# An antibody Fv against a Planctomycetota glycogen-binding domain

This site posed a problem of mixed chemistry. Its strands placed hydrophobic side chains close to arginines, so a binder had to cover greasy surface while leaving charges and backbone polar groups with a partner or with water. The target was an AMP-activated protein kinase glycogen-binding domain-containing protein from Planctomycetota, possibly just one domain of it.

Target sequence: MAMKIEEISEPIRVLADCTGGKVTPVRFRWGPRTYVIDAVNGQWTDRSGDTYALHYSVQVGDETYYIHFAAGDVQWWLDRVVLEG

Starting heavy and light variable domains: VH: QVQLVESGGGVVRPGRSLRLSCAASGFTFSDYSMNWVRQAPGKGLEWVAYIESDGSEKYYRDSVKGRFTISRDDSKNTLYLQMNSLRTEDTAVYYCARGVDFKTVDGDWAVKLDVWGLGTTVTVSS VL: DIVMTQSPLSLSVTPGEPASISCRSSQSVETEDDGNWLDWYLQKPGHSPQLLIYLGSLRASGVPDRFSGSGSGTEYTLKISRVEAEDVGVYYCMQSFQIPFTFGQGTKLEIK

Predicted complex (target, then binder):
């Protein structure tokens, strides 16, 4: 059964745990709904020129959301959602 | 194991000073904000003071502002509360509490107090 | 200052039965993004306080799932689906929406 991926590419608001200078998203808002993050499944950093992006794969219920922080813009983005396959 | 142990409480007369200490162990102290919370005999909890993990921001409840100073020494894993000009209404058990800070890029901010010490008793009486 | 008002102030519950404690704030402690700067703490007899619920509804590490938090704006509720003997103590809500952080007056839970 193939995974269904929904590309979003929209700005979001993120609440992050800032313990020890690490940025760990705990919750984000997309439109009228708040999404509580159950777990961070993956994390990586992209570098491009003079900027960087912090990427997260996060679990919300049965769904996986891909979000990132674009340091150059000081802005969080929702990239995509992985739905049942 | 994560632990906070307060000391420095005692019995003093009004107008005197005390310095409370809170020794931290089992975690990286410099990663966390710290708080003092007090509880008067038979009463509820009352937040007293906050210090950010890097010590750059300090906040106090109005009734202690100007009299109490919160500070930290990360090299000793120790939180302090200097209490000057003590009053009878400052009589309480004083707890130190570890703070975990949540932030947004817009400057919103919240704290949970996830680890508490055992408390130290301060009695201010004539 | 934001005043936190709990009800009831005292609650006597038969073991295995549910319990519900409410907390009302004098102004909203909910942010624009539906964040709820509202925590619940339990102080067991003879012990220091312990965190139960933070951000309105999230359980702290090691807290059983029979505890749940809900609410928004100015109204928040802590529920215990099945009260156990170890749940005895005083429950406090706390807001961290603005300085000074303030607690409710406490709700004493006893076993009947």
């Amino acid at each position: 059964m193939a995974m269904k991926i929904e590309e979003i590419s929209e700005p979001i608001r993120v609440l992050a745990d800032c313990t020890g200078g690490k940025v760990t998203p705990v919750r984000f808002r997309w439109g009228p709904r708040t999404y509580v993050i159950d777990a961070v499944n993956g994390q990586w950093t992209d570098r491009s020129g003079d900027t960087y992006a912090l990427h997260y794969s996060v679990q919300v219920g049965d769904e996986t959301y891909y979000i990132h922080f674009a340091a150059g813009d000081v802005q969080w983005w929702l990239d995509r959602v992985v739905l049942e396959g | 194991q994560v632990q906070l142990v307060e000391s420095g409480g005692g019995v003093v007369r009004p107008g005197r000073s005390l310095r409370l200490s809170c020794a931290a162990s089992g975690f990286t102290f410099s990663d966390y904000s710290m708080n003092w919370v007090r509880q008067a005999p038979g009463k509820g909890l009352e937040w007293v003071a906050y210090i950010e993990s890097d010590g750059s921001e300090k906040y106090y409840r109005d009734s202690v502002k100007g009299r109490f100073t919160i500070s930290r020494d990360d090299s000793k894993n120790t939180l302090y509360l200097q209490m000057n000009s003590l009053r009878t209404e400052d009589t309480a058990v004083y707890y130190c509490a570890r703070g975990v800070d949540f932030k947004t890029v817009d400057g919103d901010w919240a704290v949970k107090l996830d680890v508490w010490g055992l408390g130290t008793t301060v009695t201010v009486s004539s | 200052d934001i005043v936190m008002t709990q009800s009831p102030l005292s609650l006597s519950v038969t073991p295995g039965e549910p319990a519900s404690i409410s907390c009302r704030s004098s102004q909203s402690v909910e942010t624009e993004d539906d964040g709820n700067w509202l925590d619940w703490y339990l102080q067991k007899p003879g012990h220091s306080p312990q965190l139960l619920i933070y951000l309105g509804s999230l359980r702290a590490s090691g807290v059983p799932d029979r505890f749940s938090g809900s609410g928004s704006g100015t109204e928040y509720t802590l529920k215990i689906s099945r009260v156990e003997a170890e749940d005895v103590g005083v429950y406090y809500c706390m807001q961290s929406f603005q300085i000074p952080f303030t607690f409710g007056q406490g709700t004493k839970l006893e076993i009947k």

Nothing was measured experimentally; all structures and binding effects were computational predictions. Numbering ran sequentially along each chain, following no antibody scheme, and binder residues are marked heavy or light. Each mutant was built on the template, the best design up to that point.

## The CDR-H1 rim and the light-chain face

Heavy D31Y replaced a CDR-H1 aspartate that lay against target G20 and shared a backbone hydrogen bond with it. Put simply, the mutant was predicted to stick about as tightly as before, and the template stayed. The tyrosine kept both contacts and also reached target T19. A main-chain bond needs no particular side chain, and the extra packing apparently added little.

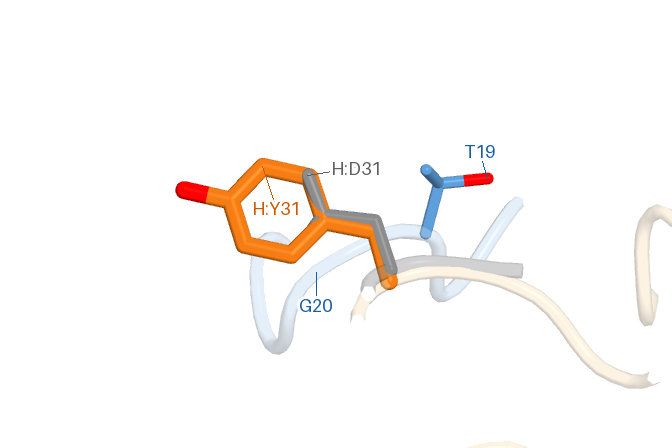
Heavy D31Y beside target T19 and G20, with the old side chain gray, the new one orange and target residues blue. In every panel, a dashed line is a polar contact in that particular model; the discussion ignores those that don't recur across predictions.

Light E32H and L55D came together. The CDR-L1 glutamate had made a backbone hydrogen bond to target R29, and the CDR-L2 leucine had rested on target L15. The bottom line was essentially unchanged predicted binding, and neither was kept. Light H32 had no lasting contact, while light D55 stayed on target L15 and formed a salt bridge with R27. A gain and a loss may have cancelled.

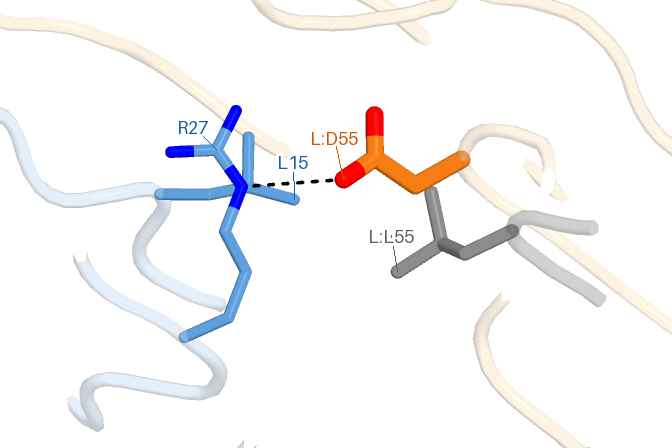
Light L55D with target L15 and R27.

## The heavy loops along target A16 to G20

Heavy K103N shortened a CDR-H3 lysine that paired its backbone with target A16 and leaned on C18. The modelled interface was plausibly less stable, so the lysine stayed. The complex could not be placed reliably, leaving no new contacts to read. Asparagine may have been too short for this position.

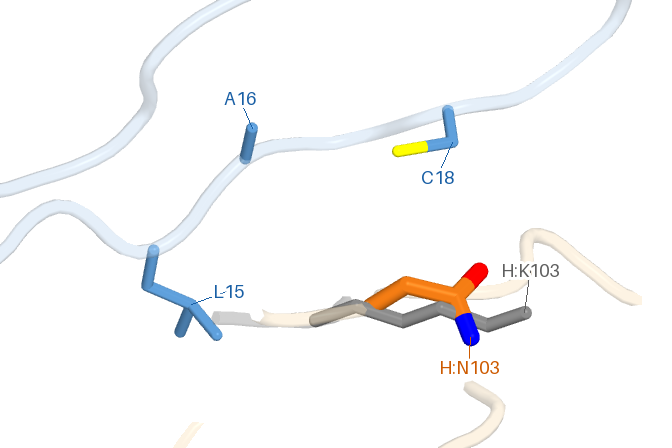
Heavy K103N with target L15, A16 and C18.

Heavy D31R and Y32F changed the CDR-H1 neighbours that touched target G20 and T19, respectively. Set against the template, predicted affinity came out behind, and both were dropped. With no dependable binding geometry, the charge reversal and the lost hydroxyl could not be told apart as causes.

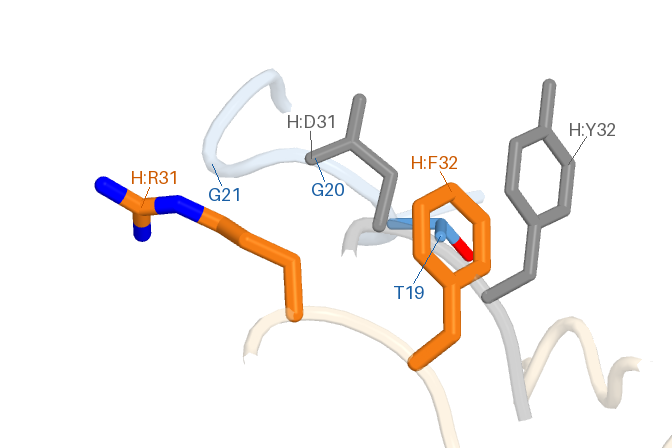
Heavy D31R and Y32F with target T19, G20 and G21.

## CDR-L1 and CDR-H3 around target L15

Light G35F put an aromatic ring on a CDR-L1 glycine that had only grazed target R27. Put simply, the binder was predicted to stick far more tightly, and this mutant became the template. The phenylalanine lay against target V14, L15, R27 and T34, and light S57 gained a hydrogen bond to target R27. The ring probably filled vacant space, burying hydrophobic surface along with part of the arginine.

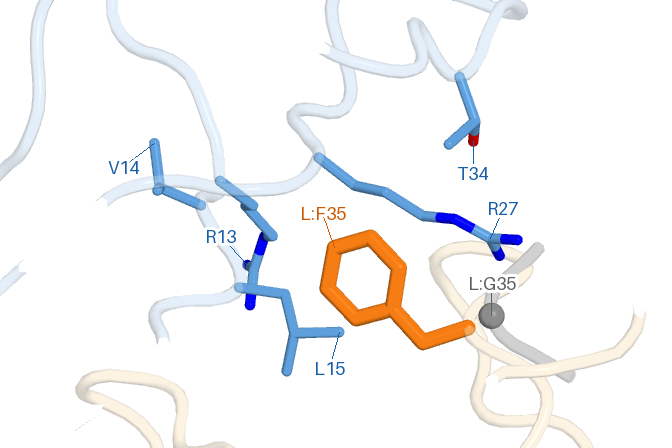
Light G35F with target R13, V14, L15, R27 and T34.

Heavy V100I and V105L each added a carbon to CDR-H3. The first valine had scarcely reached target D17 and T19, and the second sat on target V74. The bottom line was much poorer predicted binding, so both valines remained. No trustworthy pose emerged. Crowding of the loop was possible, but this pair alone could not locate the trouble.

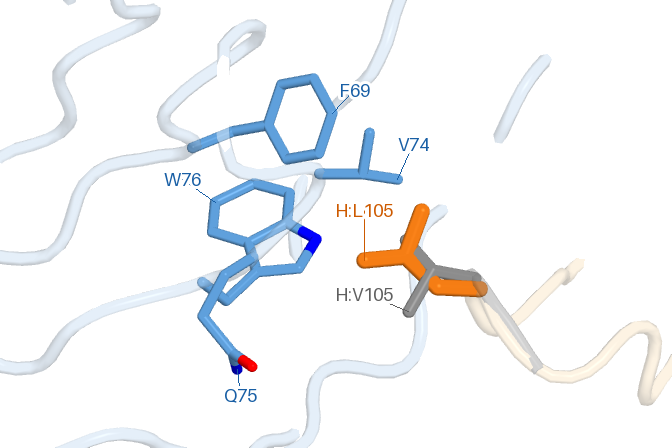
Heavy V105L with target F69, V74, Q75 and W76.

Heavy K103M exchanged the lysine at target A16 and C18 for an uncharged side chain of similar reach. The modelled interface was plausibly far less stable, and the template was unchanged. The binder's placement was too uncertain to give contacts. Since methionine keeps much of lysine's length, the result suggested that a polar tip mattered.

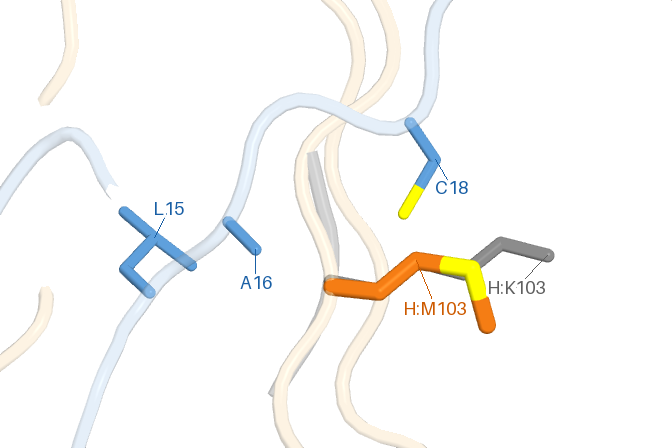
Heavy K103M with target L15, A16 and C18.

## CDR-L2 beside target V36

Light L58S put a small hydroxyl side chain where leucine had packed against target V36. Its predicted affinity came out far ahead, and it became the template, carrying light F35 along. The serine hydrogen-bonded to target R27, while light S57 lost its bond to that arginine. Light L55 now also touched target R27, and light D33 gained a backbone hydrogen bond to target R29. A smaller, polar residue probably let the light loops settle around the arginines.

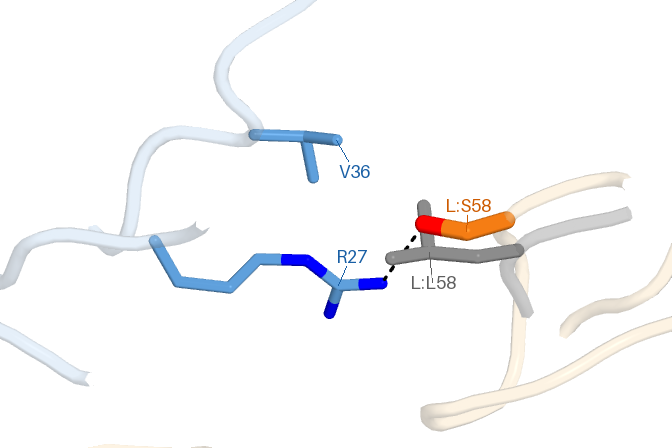
Light L58S with target R27 and V36.

## From the target loop to the strands

Heavy Y32G removed the CDR-H1 ring that rested on target T19. Put simply, the binder was expected to stick less tightly, and the tyrosine was retained. Glycine held no persistent contact with the target. Lost packing and a more flexible loop were both reasonable explanations.

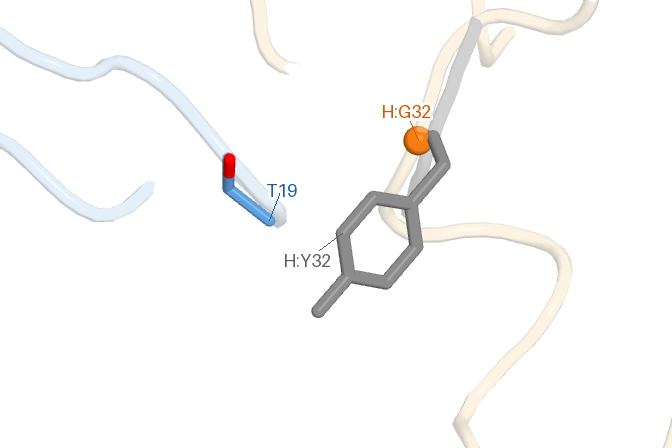
Heavy Y32G with target T19.

Heavy D101V was paired with light W37F. The CDR-H3 aspartate had shared a backbone hydrogen bond with target C18, and the CDR-L1 tryptophan had covered target L15. The bottom line was improved predicted binding, and both entered the template. Each new residue kept its predecessor's contact, while heavy F102 gained packing on target A16 and light F35 on target F28. The surfaces may have seated more closely, though neither mutation could be credited alone.

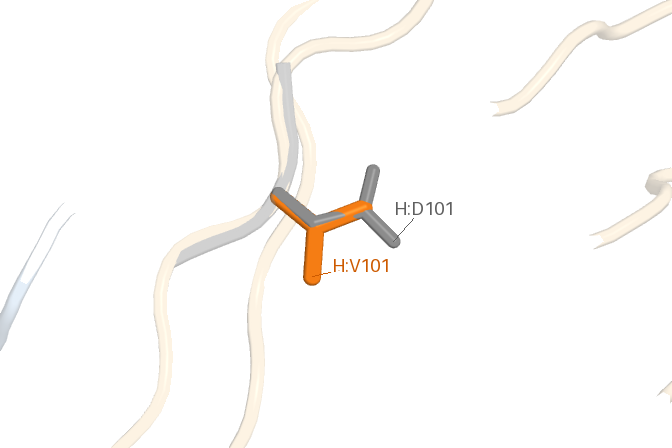
Heavy D101V, with no target residue near enough to be drawn.

Heavy V105L, this time alone, enlarged the valine on target V74. The modelled interface was plausibly as stable as before, and valine stayed. Leucine touched target F69 and W76 as well as V74, without evident benefit. That cast suspicion on heavy V100I, or on the combination, in the earlier pair, although the template had since changed.

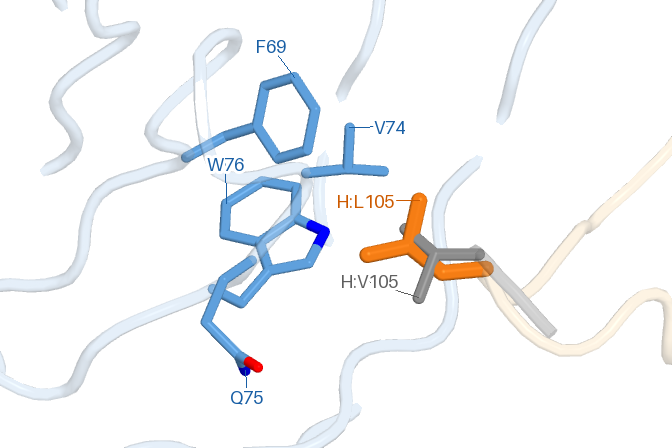
Heavy V105L with target F69, V74, Q75 and W76.

Heavy D31N neutralised the CDR-H1 aspartate, which in this template simply lay against target G20. Predicted affinity came out about even, and the mutation was not adopted. Asparagine made the same contact. As with tyrosine earlier, the negative charge seemed dispensable here.

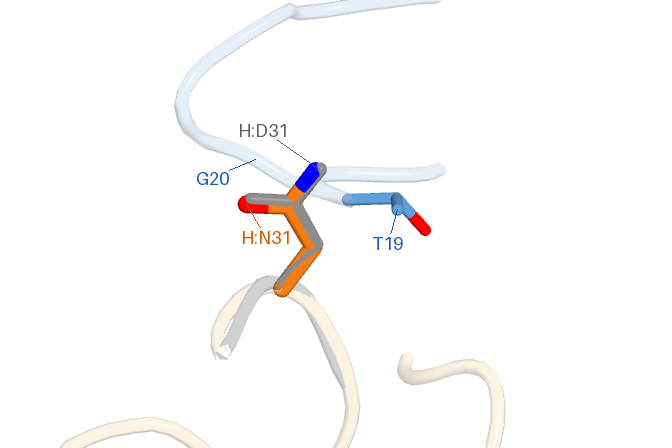
Heavy D31N with target T19 and G20.

## The central strand and its arginines

Heavy K103L came with light F35I. The lysine had contacted target A16 and C18, and the phenylalanine had spanned target V14, L15, R27, F28 and T34. Put simply, the binder was predicted to stick far less tightly, and neither was carried forward. Heavy L103 kept the lysine's contacts, but light I35 reached only target L15. Heavy V101 lost its backbone bond to target C18, heavy F102 left target A16, and light F37 left target L15. Losing the broad ring probably hurt, but so might a second nonpolar replacement for the lysine, and the pair did not separate them.

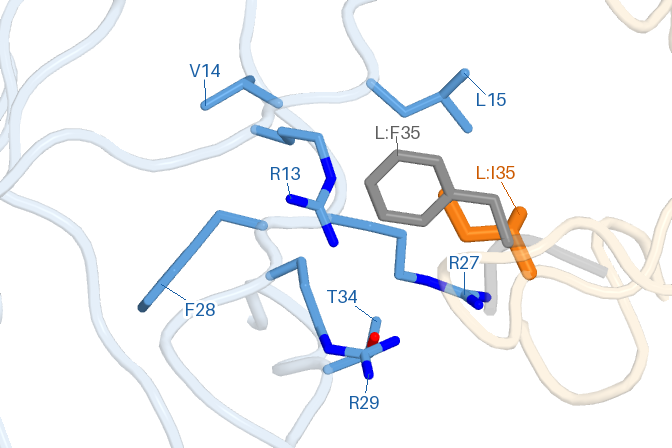
Light F35I with target R13, V14, L15, R27, F28, R29 and T34.

Heavy K103Q put a neutral amide in place of the same lysine at target A16 and C18. The bottom line was predicted binding about unaffected, so the lysine remained. Glutamine kept the backbone bond to target A16 but not the packing on C18. Read alongside asparagine, methionine and leucine, this suggested that length and a polar end mattered more than charge, with the caveat that the backgrounds differed.

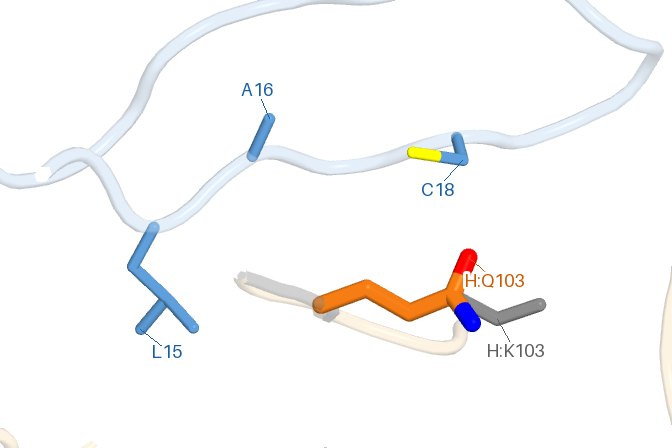
Heavy K103Q with target L15, A16 and C18.

Light D33G removed a CDR-L1 aspartate that packed against target R13 and R29, formed a salt bridge with R13 and made a backbone hydrogen bond to T34. The modelled interface was plausibly about as stable as before, and the template stood. Glycine kept the bond to target T34. Heavy D108 picked up a salt bridge with target R13, light F35 reached that same arginine, and heavy V105 touched target F69. These neighbours may have compensated for the missing carboxylate.

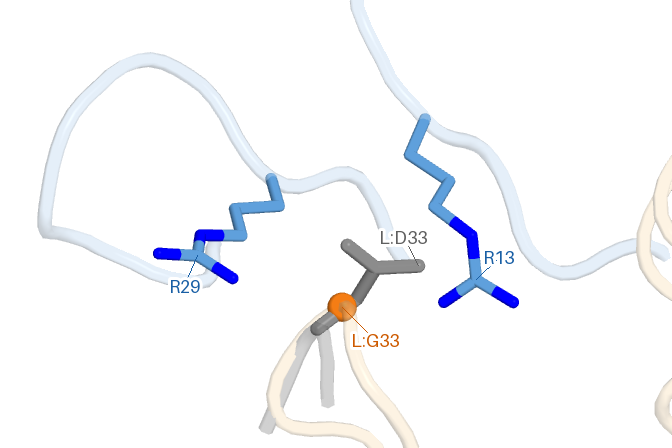
Light D33G with target R13 and R29.

## The whole interface

The best design of the series carried heavy D101V and light G35F, W37F and L58S. Its predicted binding was far better than that of the start, and its interface was modelled with confidence.

Final sequences: VH: QVQLVESGGGVVRPGRSLRLSCAASGFTFSDYSMNWVRQAPGKGLEWVAYIESDGSEKYYRDSVKGRFTISRDDSKNTLYLQMNSLRTEDTAVYYCARGVVFKTVDGDWAVKLDVWGLGTTVTVSS VL: DIVMTQSPLSLSVTPGEPASISCRSSQSVETEDDFNFLDWYLQKPGHSPQLLIYLGSSRASGVPDRFSGSGSGTEYTLKISRVEAEDVGVYYCMQSFQIPFTFGQGTKLEIK

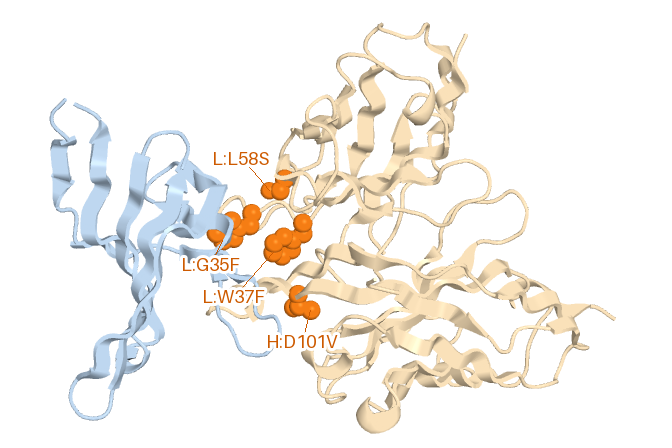
The final complex, with the target pale blue, the binder pale orange and side chains that differ from the start as orange spheres.

The predictions favored a binder that paired CDR-H3 backbone with target A16 and C18, through heavy 103 and 101, and surrounded target L15 with heavy F102 and T104 and light F35, F37 and L55. The clearest preferences were a broad aromatic ring at light 35 and a small hydrogen-bonding side chain at light 58, facing target R27. Valine at heavy 101 and phenylalanine at light 37 were favored as a pair. Heavy 103 did best with a long, polar-ended side chain, and heavy 32 with its tyrosine.

Acidic residues met the flanking arginines, heavy D106 and light D33 at target R13 and light D34 at target R29, although light D33 appeared replaceable. Extra packing at heavy 31 or 105 brought no predicted gain. The predictions argued against a short or nonpolar residue at heavy 103, glycine at heavy 32, and the combinations heavy D31R with Y32F, heavy V100I with V105L, and heavy K103L with light F35I.